The target was a chalcone isomerase domain-containing protein from Alphaproteobacteria.

Target sequence: MRSSIALLWVLLTSVGAQANTVGGVLPDAELRGAATFRFVGLPLYEARLYTRSGAPLDWNEDFGLELRYLRTLTQRDLVEGTLREFARLGSSLPVREQLETCFSDVRKGDRYTAVSKGPNRIAFWLNGRKTCTLAHPQIKSRFMGIFLGESTRSKSFTHKLKGE

Starting minibinder sequence: NNEDEKRRKALLEKLKGSLKTLHSLEAQLEAFEKAGEKEKAARPLSGIRITWAKIFAIAYALDALD

Folding the sequences together gives this model.
Amino acid sequence: MRSSIALLWVLLTSVGAQANTVGGVLPDAELRGAATFRFVGLPLYEARLYTRSGAPLDWNEDFGLELRYLRTLTQRDLVEGTLREFARLGSSLPVREQLETCFSDVRKGDRYTAVSKGPNRIAFWLNGRKTCTLAHPQIKSRFMGIFLGESTRSKSFTHKLKGE
Amino acid sequence: NNEDEKRRKALLEKLKGSLKTLHSLEAQLEAFEKAGEKEKAARPLSGIRITWAKIFAIAYALDALD
Repeated sequence: MRSSIALLWVLLTSVGAQANTVGGVLPDAELRGAATFRFVGLPLYEARLYTRSGAPLDWNEDFGLELRYLRTLTQRDLVEGTLREFARLGSSLPVREQLETCFSDVRKGDRYTAVSKGPNRIAFWLNGRKTCTLAHPQIKSRFMGIFLGESTRSKSFTHKLKGE
Repeated sequence: NNEDEKRRKALLEKLKGSLKTLHSLEAQLEAFEKAGEKEKAARPLSGIRITWAKIFAIAYALDALD
């Protein structure tokens, strides 16, 4: 008796866990560019820029960055690094406590995603779990400018990330 | 100048040592986490944070020489 072959076997998969986080937040977002960031020759992360329909970066629209870490860094490393970049690119920002909520320790393979929500807010996810919304006047340009601005640490990285 | 060159060489040697330390601590962390030994993983994780602070400081000192 081999009637059990007709039984439907359905694998329940979590579609949301397999989708990229930016696409879940910005429905029309597509990959625009990607680059590996290196510090003192050490690869730190692979960055991906997502824009509406994969169009060239437009600072007047919302967009997302995904960083896949290639090394372990602690929460303190991420918070201090971000605050240092704010000071280097402009002036210090009083957002330490918010960054401490946004950022956790990362391991090799962890993915942090940052999606702008207008000019004054950035939402963050770690591995698809929302961690915070960082809010401060002009925080989009200040934070995203670390990677995509005119005075980044590597013009080559920025050009590749922007898909240019 | 000769003094800047000596300082750069010393900084590069410290950087090389710090990178070696970082790799060793990353291997220790991975081994403990694969073994499910979360409490033992705390020490190499703390060491990684300290080593990154050293690497950043060395990198900034090298930038100041350029």

All structures and binding effects here were computed rather than measured, and they may be mistaken.

The first mutant was H23F, on the binder's first helix, where His23 had made a hydrogen bond to the target's Arg71. The swap was predicted to strengthen binding, and this mutant became the working design. Phe23 rested against both Leu42 and Arg71 of the target, so covering a nonpolar patch was probably worth more than the hydrogen bond.

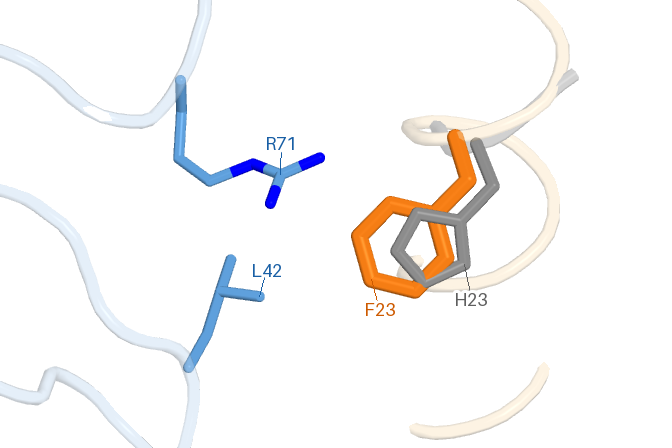
H23F beside target Leu42 and Arg71, with the old side chain in gray, the new one in orange and the target's residues in blue. Only one of the repeated predictions is pictured each time, with dashes for its possible hydrogen bonds; the text counts only contacts that most of the models share.

F23W put tryptophan in place of that phenylalanine, next to target Leu42 and Arg71. It underperformed the working design in silico, so Phe23 stayed. The larger ring only grazed those two residues, suggesting that it could not settle where a single ring had fitted.

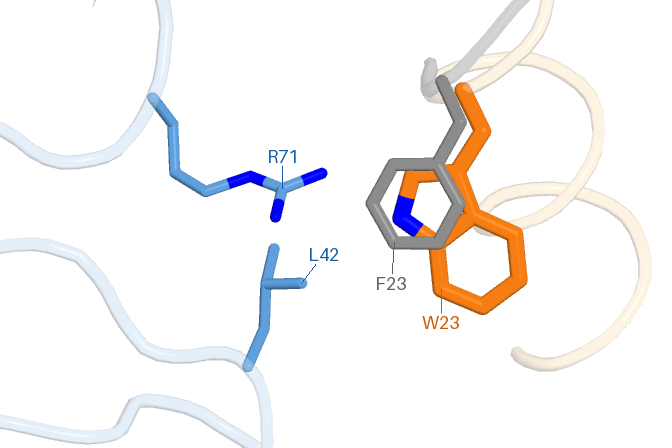
F23W with the target's Leu42 and Arg71.

Near the end of the second helix, D63Y replaced an aspartate that formed a salt bridge with target Arg153. Predicted binding was essentially unchanged, and the swap was not kept. The tyrosine merely brushed the target's Phe39, Val40 and Arg153, which suggested that the lost bridge had contributed little.

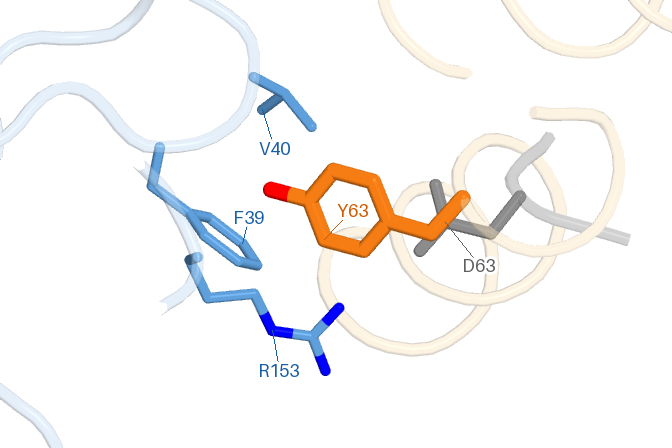
D63Y near target Phe39, Val40 and Arg153.

E26R reversed a charge on the first helix, where Glu26 paired with target Arg71 and hydrogen-bonded to the backbone of target Thr72. The result was a large predicted loss. No reliable binding arrangement emerged for this mutant, but repulsion between the new arginine and Arg71 was a plausible cause.

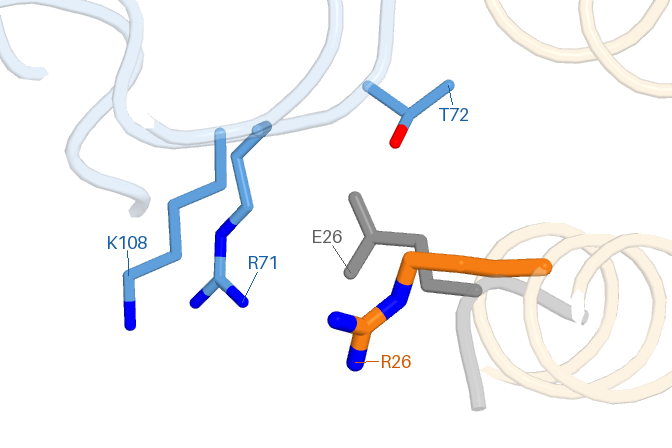
E26R with target Arg71, Thr72 and Lys108.

W52D changed the middle of the second helix. There, Trp52 touched the target's Leu42, Leu44, Arg71, Leu73 and Asp77 and donated a hydrogen bond to the Thr72 backbone. The swap was computed to be strongly unfavorable, and the mutant could not be placed on the target with confidence. A short, charged side chain was probably a poor partner for three leucines, since burying it would mean stripping away its water.

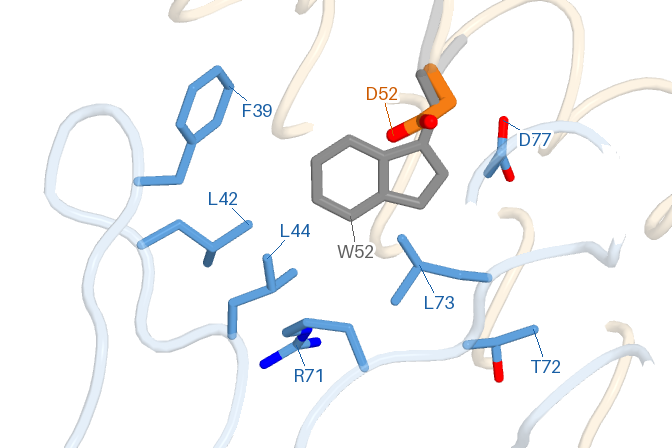
W52D laid onto the earlier design's pose, among target Phe39, Leu42, Leu44, Arg71, Thr72, Leu73 and Asp77.

Toward the end of the first helix, E33Q neutralized a glutamate that made a salt bridge with target Arg107. This was predicted to weaken binding. Gln33 still lay against the arginine, but the charge pair was gone, as was the contact between binder Leu29 and Arg107. Because glutamine is nearly the same size as glutamate, charge seemed to be what mattered.

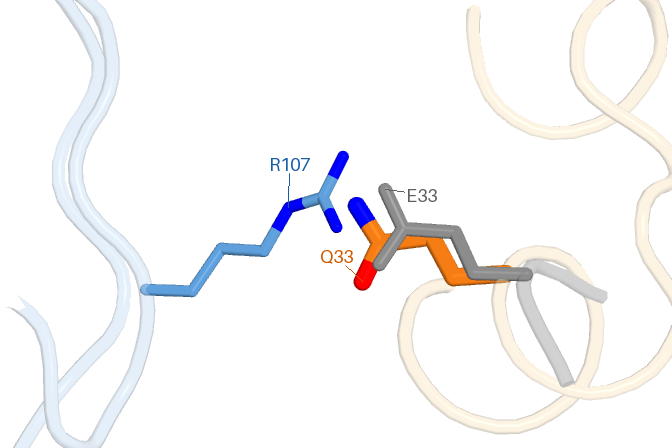
E33Q next to the target's Arg107.

E26Y placed an aromatic ring where Glu26 engaged target Arg71 and the Thr72 backbone. The mutant underperformed by a wide margin in silico. Tyr26 touched both residues and kept the backbone hydrogen bond, but it could not form the salt bridge. Elsewhere, binder Leu19 and Phe56 gained contacts while Phe23, Leu29 and Leu45 lost some. Together with E26R, this pointed to a need for negative charge opposite Arg71.

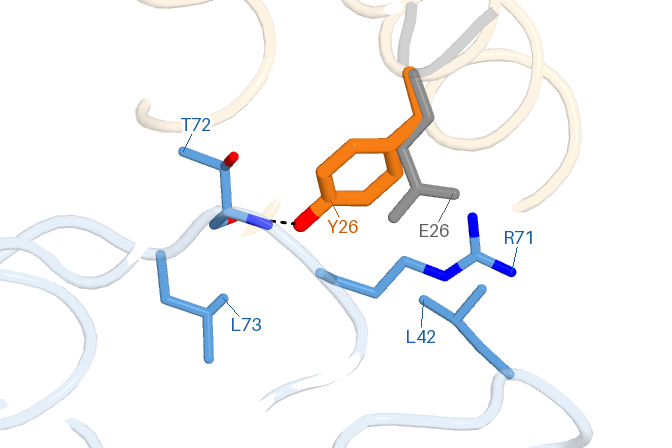
E26Y with the old binder laid onto the new pose, showing target Leu42, Arg71, Thr72 and Leu73.

On the second helix, R49K exchanged one positive side chain for another. Arg49 had leaned on target Thr74 and Arg76, close to the latter's like charge. The swap brought a predicted gain and joined H23F in the working design. Lys49 kept the Thr74 contact without crowding Arg76, which probably eased repulsion. Binder Phe56 also reached target Asp77, although the binder gave up Phe23's contact with Arg71, Leu45's with Thr74 and Glu26's hydrogen bond to the target backbone.

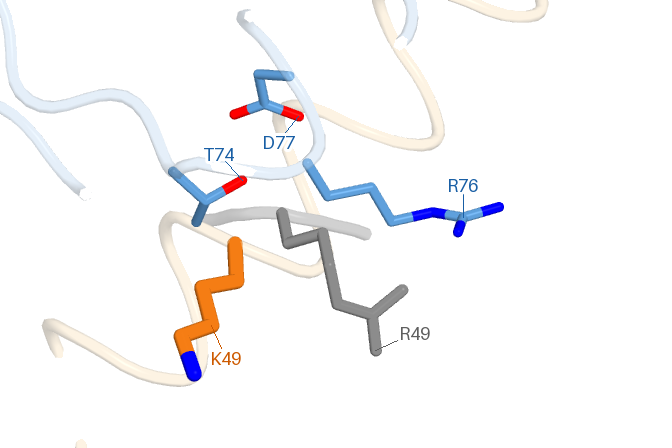
R49K alongside target Thr74, Arg76 and Asp77.

L45F enlarged a leucine early in the second helix that now rested on target Arg107. It was computed to be unfavorable. Phe45 spread across the target's Thr72, Thr74, Asp105 and Arg107, and binder Phe23 and Glu26 regained their lost contacts. The added contacts did not explain the loss, though a bulky ring may have suited this polar patch poorly.

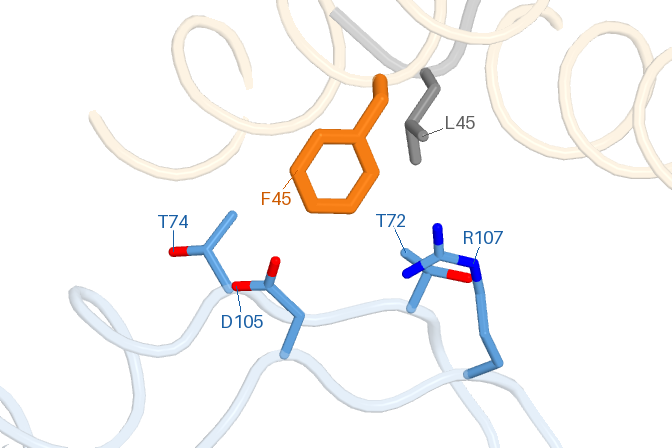
L45F among target Thr72, Thr74, Asp105 and Arg107.

D63G removed the side chain that paired with target Arg153. The prediction hardly moved, and the working design kept its aspartate. Gly63 had no lasting contact with the target, a second sign that this salt bridge was dispensable.

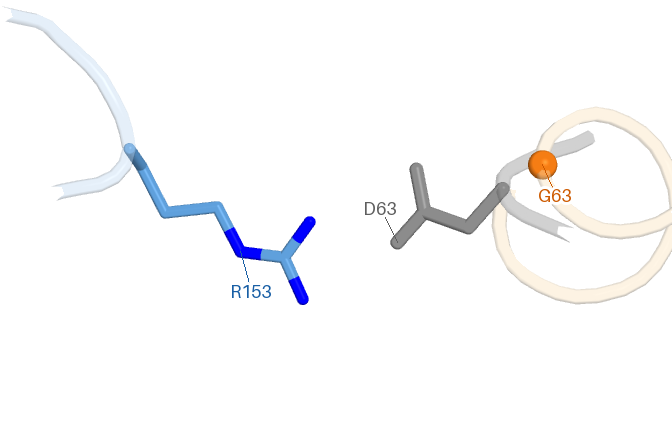
D63G and the target's Arg153.

F56R introduced a charge on the second helix where Phe56 lay against target Phe39 and Asp77. A predicted loss followed. Arg56 formed a salt bridge with Asp77 but no longer touched Phe39. Binder Tyr60 and Asp63 also parted from target Arg84 and Arg153, while the first helix gained contacts around target Arg71. The new charge pair apparently could not repay the lost aromatic packing.

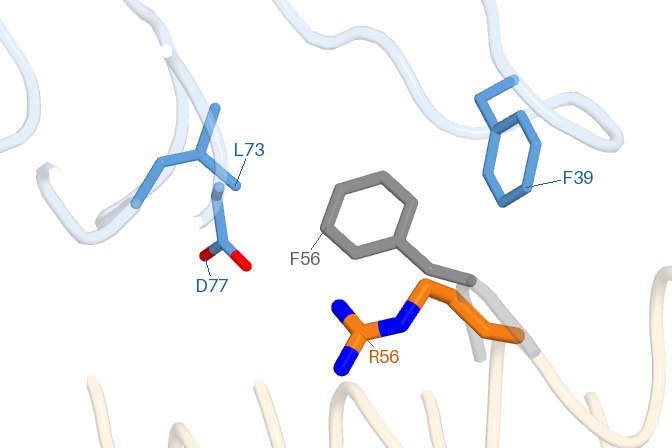
F56R with target Phe39, Leu73 and Asp77.

One helical turn along, Y60T replaced a tyrosine that lay against target Arg84. The swap was predicted to weaken binding sharply. Thr60 made no consistent target contact, and gains at binder Glu26 and Trp52 did not compensate. Threonine was probably too short to stand in for a ring, whose flat face pairs well with arginine.

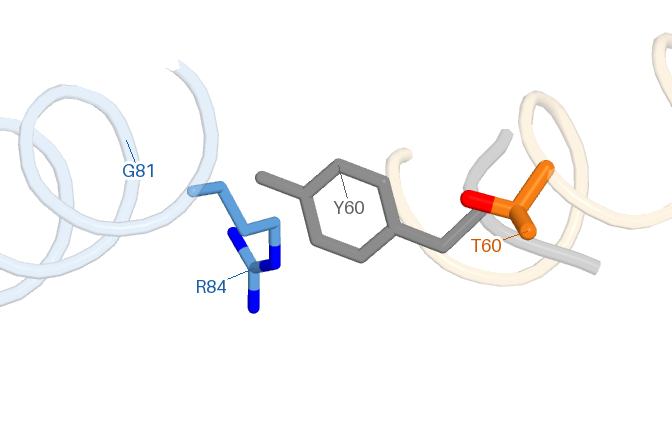
Y60T near the target's Gly81 and Arg84.

L45W put tryptophan where Leu45 met target Arg107. This was computed to be highly unfavorable. Like phenylalanine, Trp45 touched the target's Thr72, Thr74, Asp105 and Arg107, and binder Glu26 gained contacts too. Again the contacts alone gave no explanation, but the bigger ring fared worse, consistent with crowding or with the cost of covering polar groups.

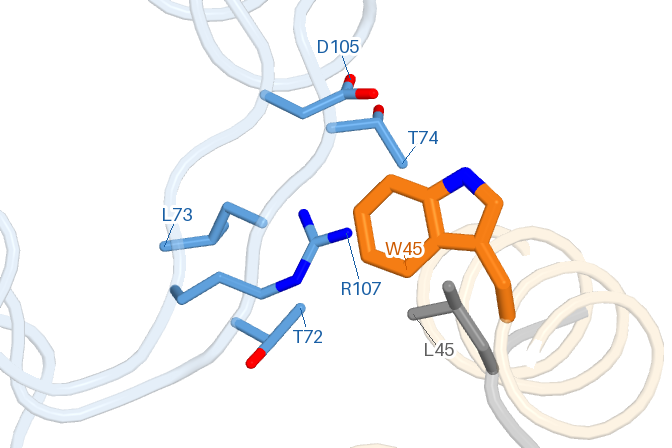
L45W among target Thr72, Leu73, Thr74, Asp105 and Arg107.

With Y60L, a leucine took the place of the tyrosine on target Arg84. The predicted loss was large. Leu60 found no stable partner and binder Asp63 lost its salt bridge, despite added contacts along the first helix. Being hydrophobic did not seem enough here without tyrosine's reach or shape.

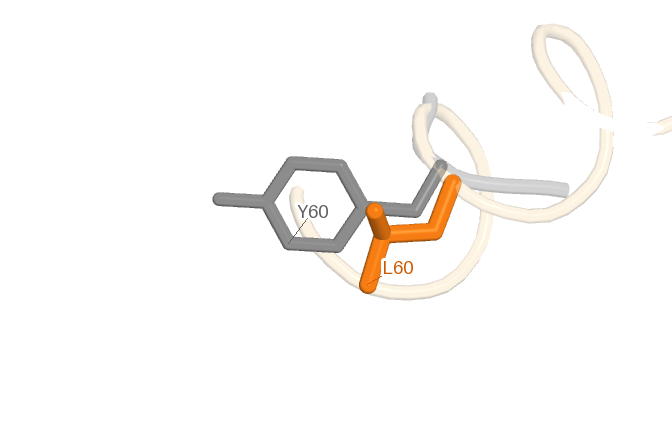
Y60L with the old binder laid onto the new pose and no target residue near enough to draw.

A59G removed the methyl group with which Ala59, on the second helix, touched target Phe39. The mutant outperformed the working design in silico and replaced it. Gly59 only skimmed target Phe39 and Val40, but binder Ile55 and Tyr60 both closed in on Phe39. Glycine usually costs a helix some stability, yet here the freed space may have let its neighbors fit more snugly.

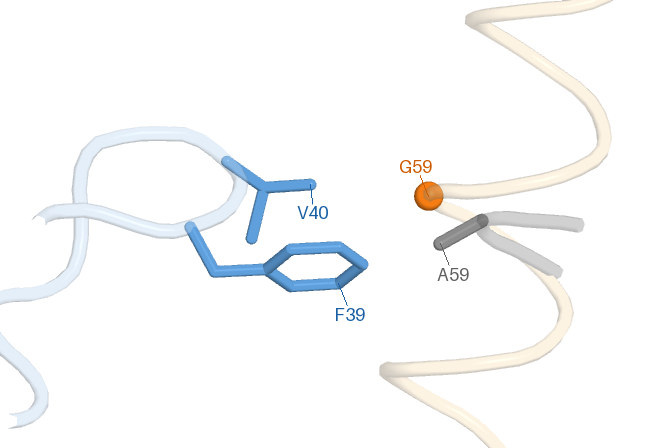
A59G beside target Phe39 and Val40.

E13K reversed the charge of a first-helix glutamate that had no regular contact with the target. It was computed to be about neutral and was left out. Lys13 made no regular contact either, as might be expected of a position outside the interface.

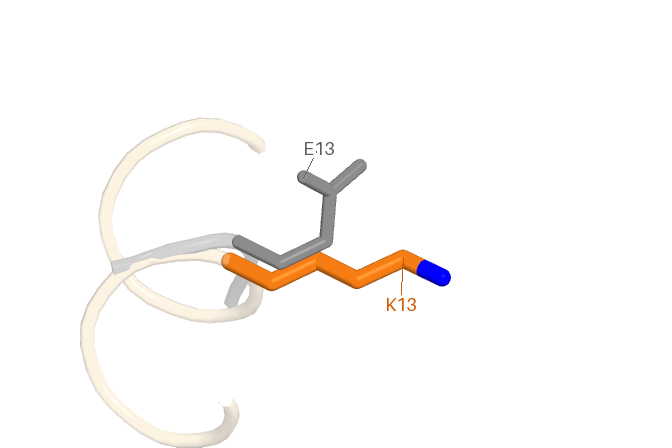
E13K, with no target residue close enough to be shown.

W52M substituted a flexible, nonpolar chain for Trp52, which at this stage touched target Leu42, Leu44, Arg71 and Leu73 and hydrogen-bonded to the Thr72 backbone. The swap was predicted to strengthen binding and was carried forward. Met52 touched only Leu42 and Leu73, but binder Leu22 and Ile55 now reached Leu42 as well, with Ile55 leaving target Phe39. Binder Lys49 also gained a salt bridge to target Asp105. Unlike aspartate, methionine preserved the site's oily character, and its slimmer shape perhaps let the surrounding residues settle closer.

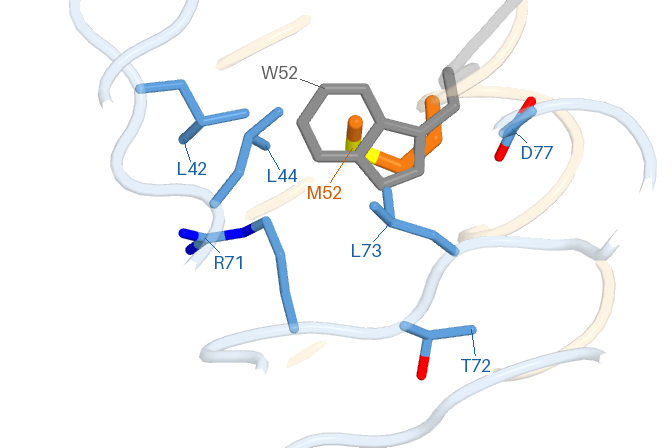
W52M with target Leu42, Leu44, Arg71, Thr72, Leu73 and Asp77.

On the first helix, L29F changed a leucine that was only lightly in touch with target Arg107. Predicted binding stayed about level, so the leucine remained. Phe29 made fuller contact with Arg107, and binder Glu30 paired with target Lys108, but binder Leu45 lost its hold on Arg107. These changes may simply have canceled out.

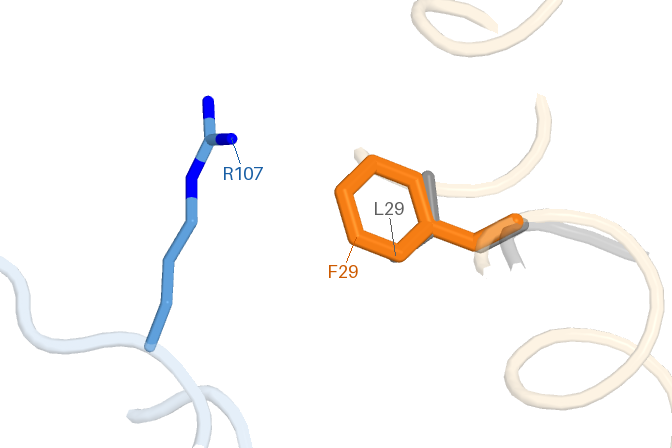
L29F next to target Arg107.

The best design overall was H23F+R49K+W52M+A59G. It far outperformed the starting design in silico, and its interface was modeled with confidence.

Final sequence: NNEDEKRRKALLEKLKGSLKTLFSLEAQLEAFEKAGEKEKAARPLSGIKITMAKIFAIGYALDALD

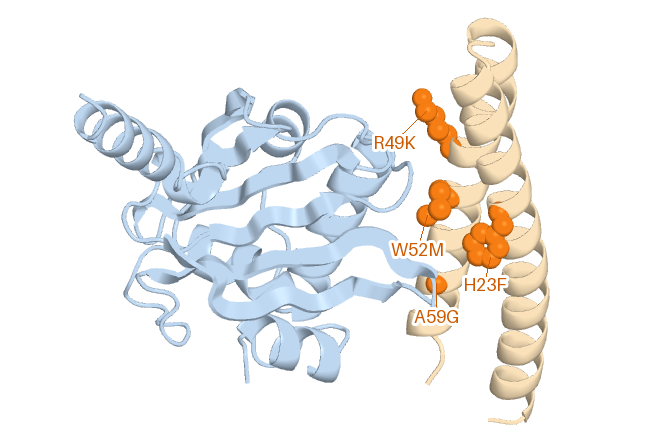
The whole final complex, with the target in pale blue, the binder in pale orange and the side chains that differ from the start as orange spheres.

For this target, the predictions favored a closely fitted nonpolar core. Binder Leu19, Leu22, Phe23, Met52 and Ile55 gathered around target Leu42, while binder Phe56 covered target Phe39, Leu44 and Leu73. Position 23 did best with phenylalanine, position 52 with methionine, and position 56 with its ring rather than a charge. Glycine at 59 appeared to leave room around target Phe39, and tyrosine at 60 reached both that ring and target Arg84.

Around this core, the predictions favored matched charges: above all glutamate at binder position 26 facing target Arg71, then glutamate at 33 facing target Arg107. Lysine was preferred at 49, where it ended up paired with target Asp105 and clear of Arg76. Binder positions 13, 29 and 63 tolerated the swaps tried.

The changes to avoid, by the same predictions, were losing the acid at 26 or 33, putting a charge at 52 or 56, shortening Tyr60, and adding bulk with tryptophan at 23 or an aromatic ring at 45. A side chain that touched more of the target did not reliably improve predicted binding, and a smaller one sometimes seemed to help its neighbors do more.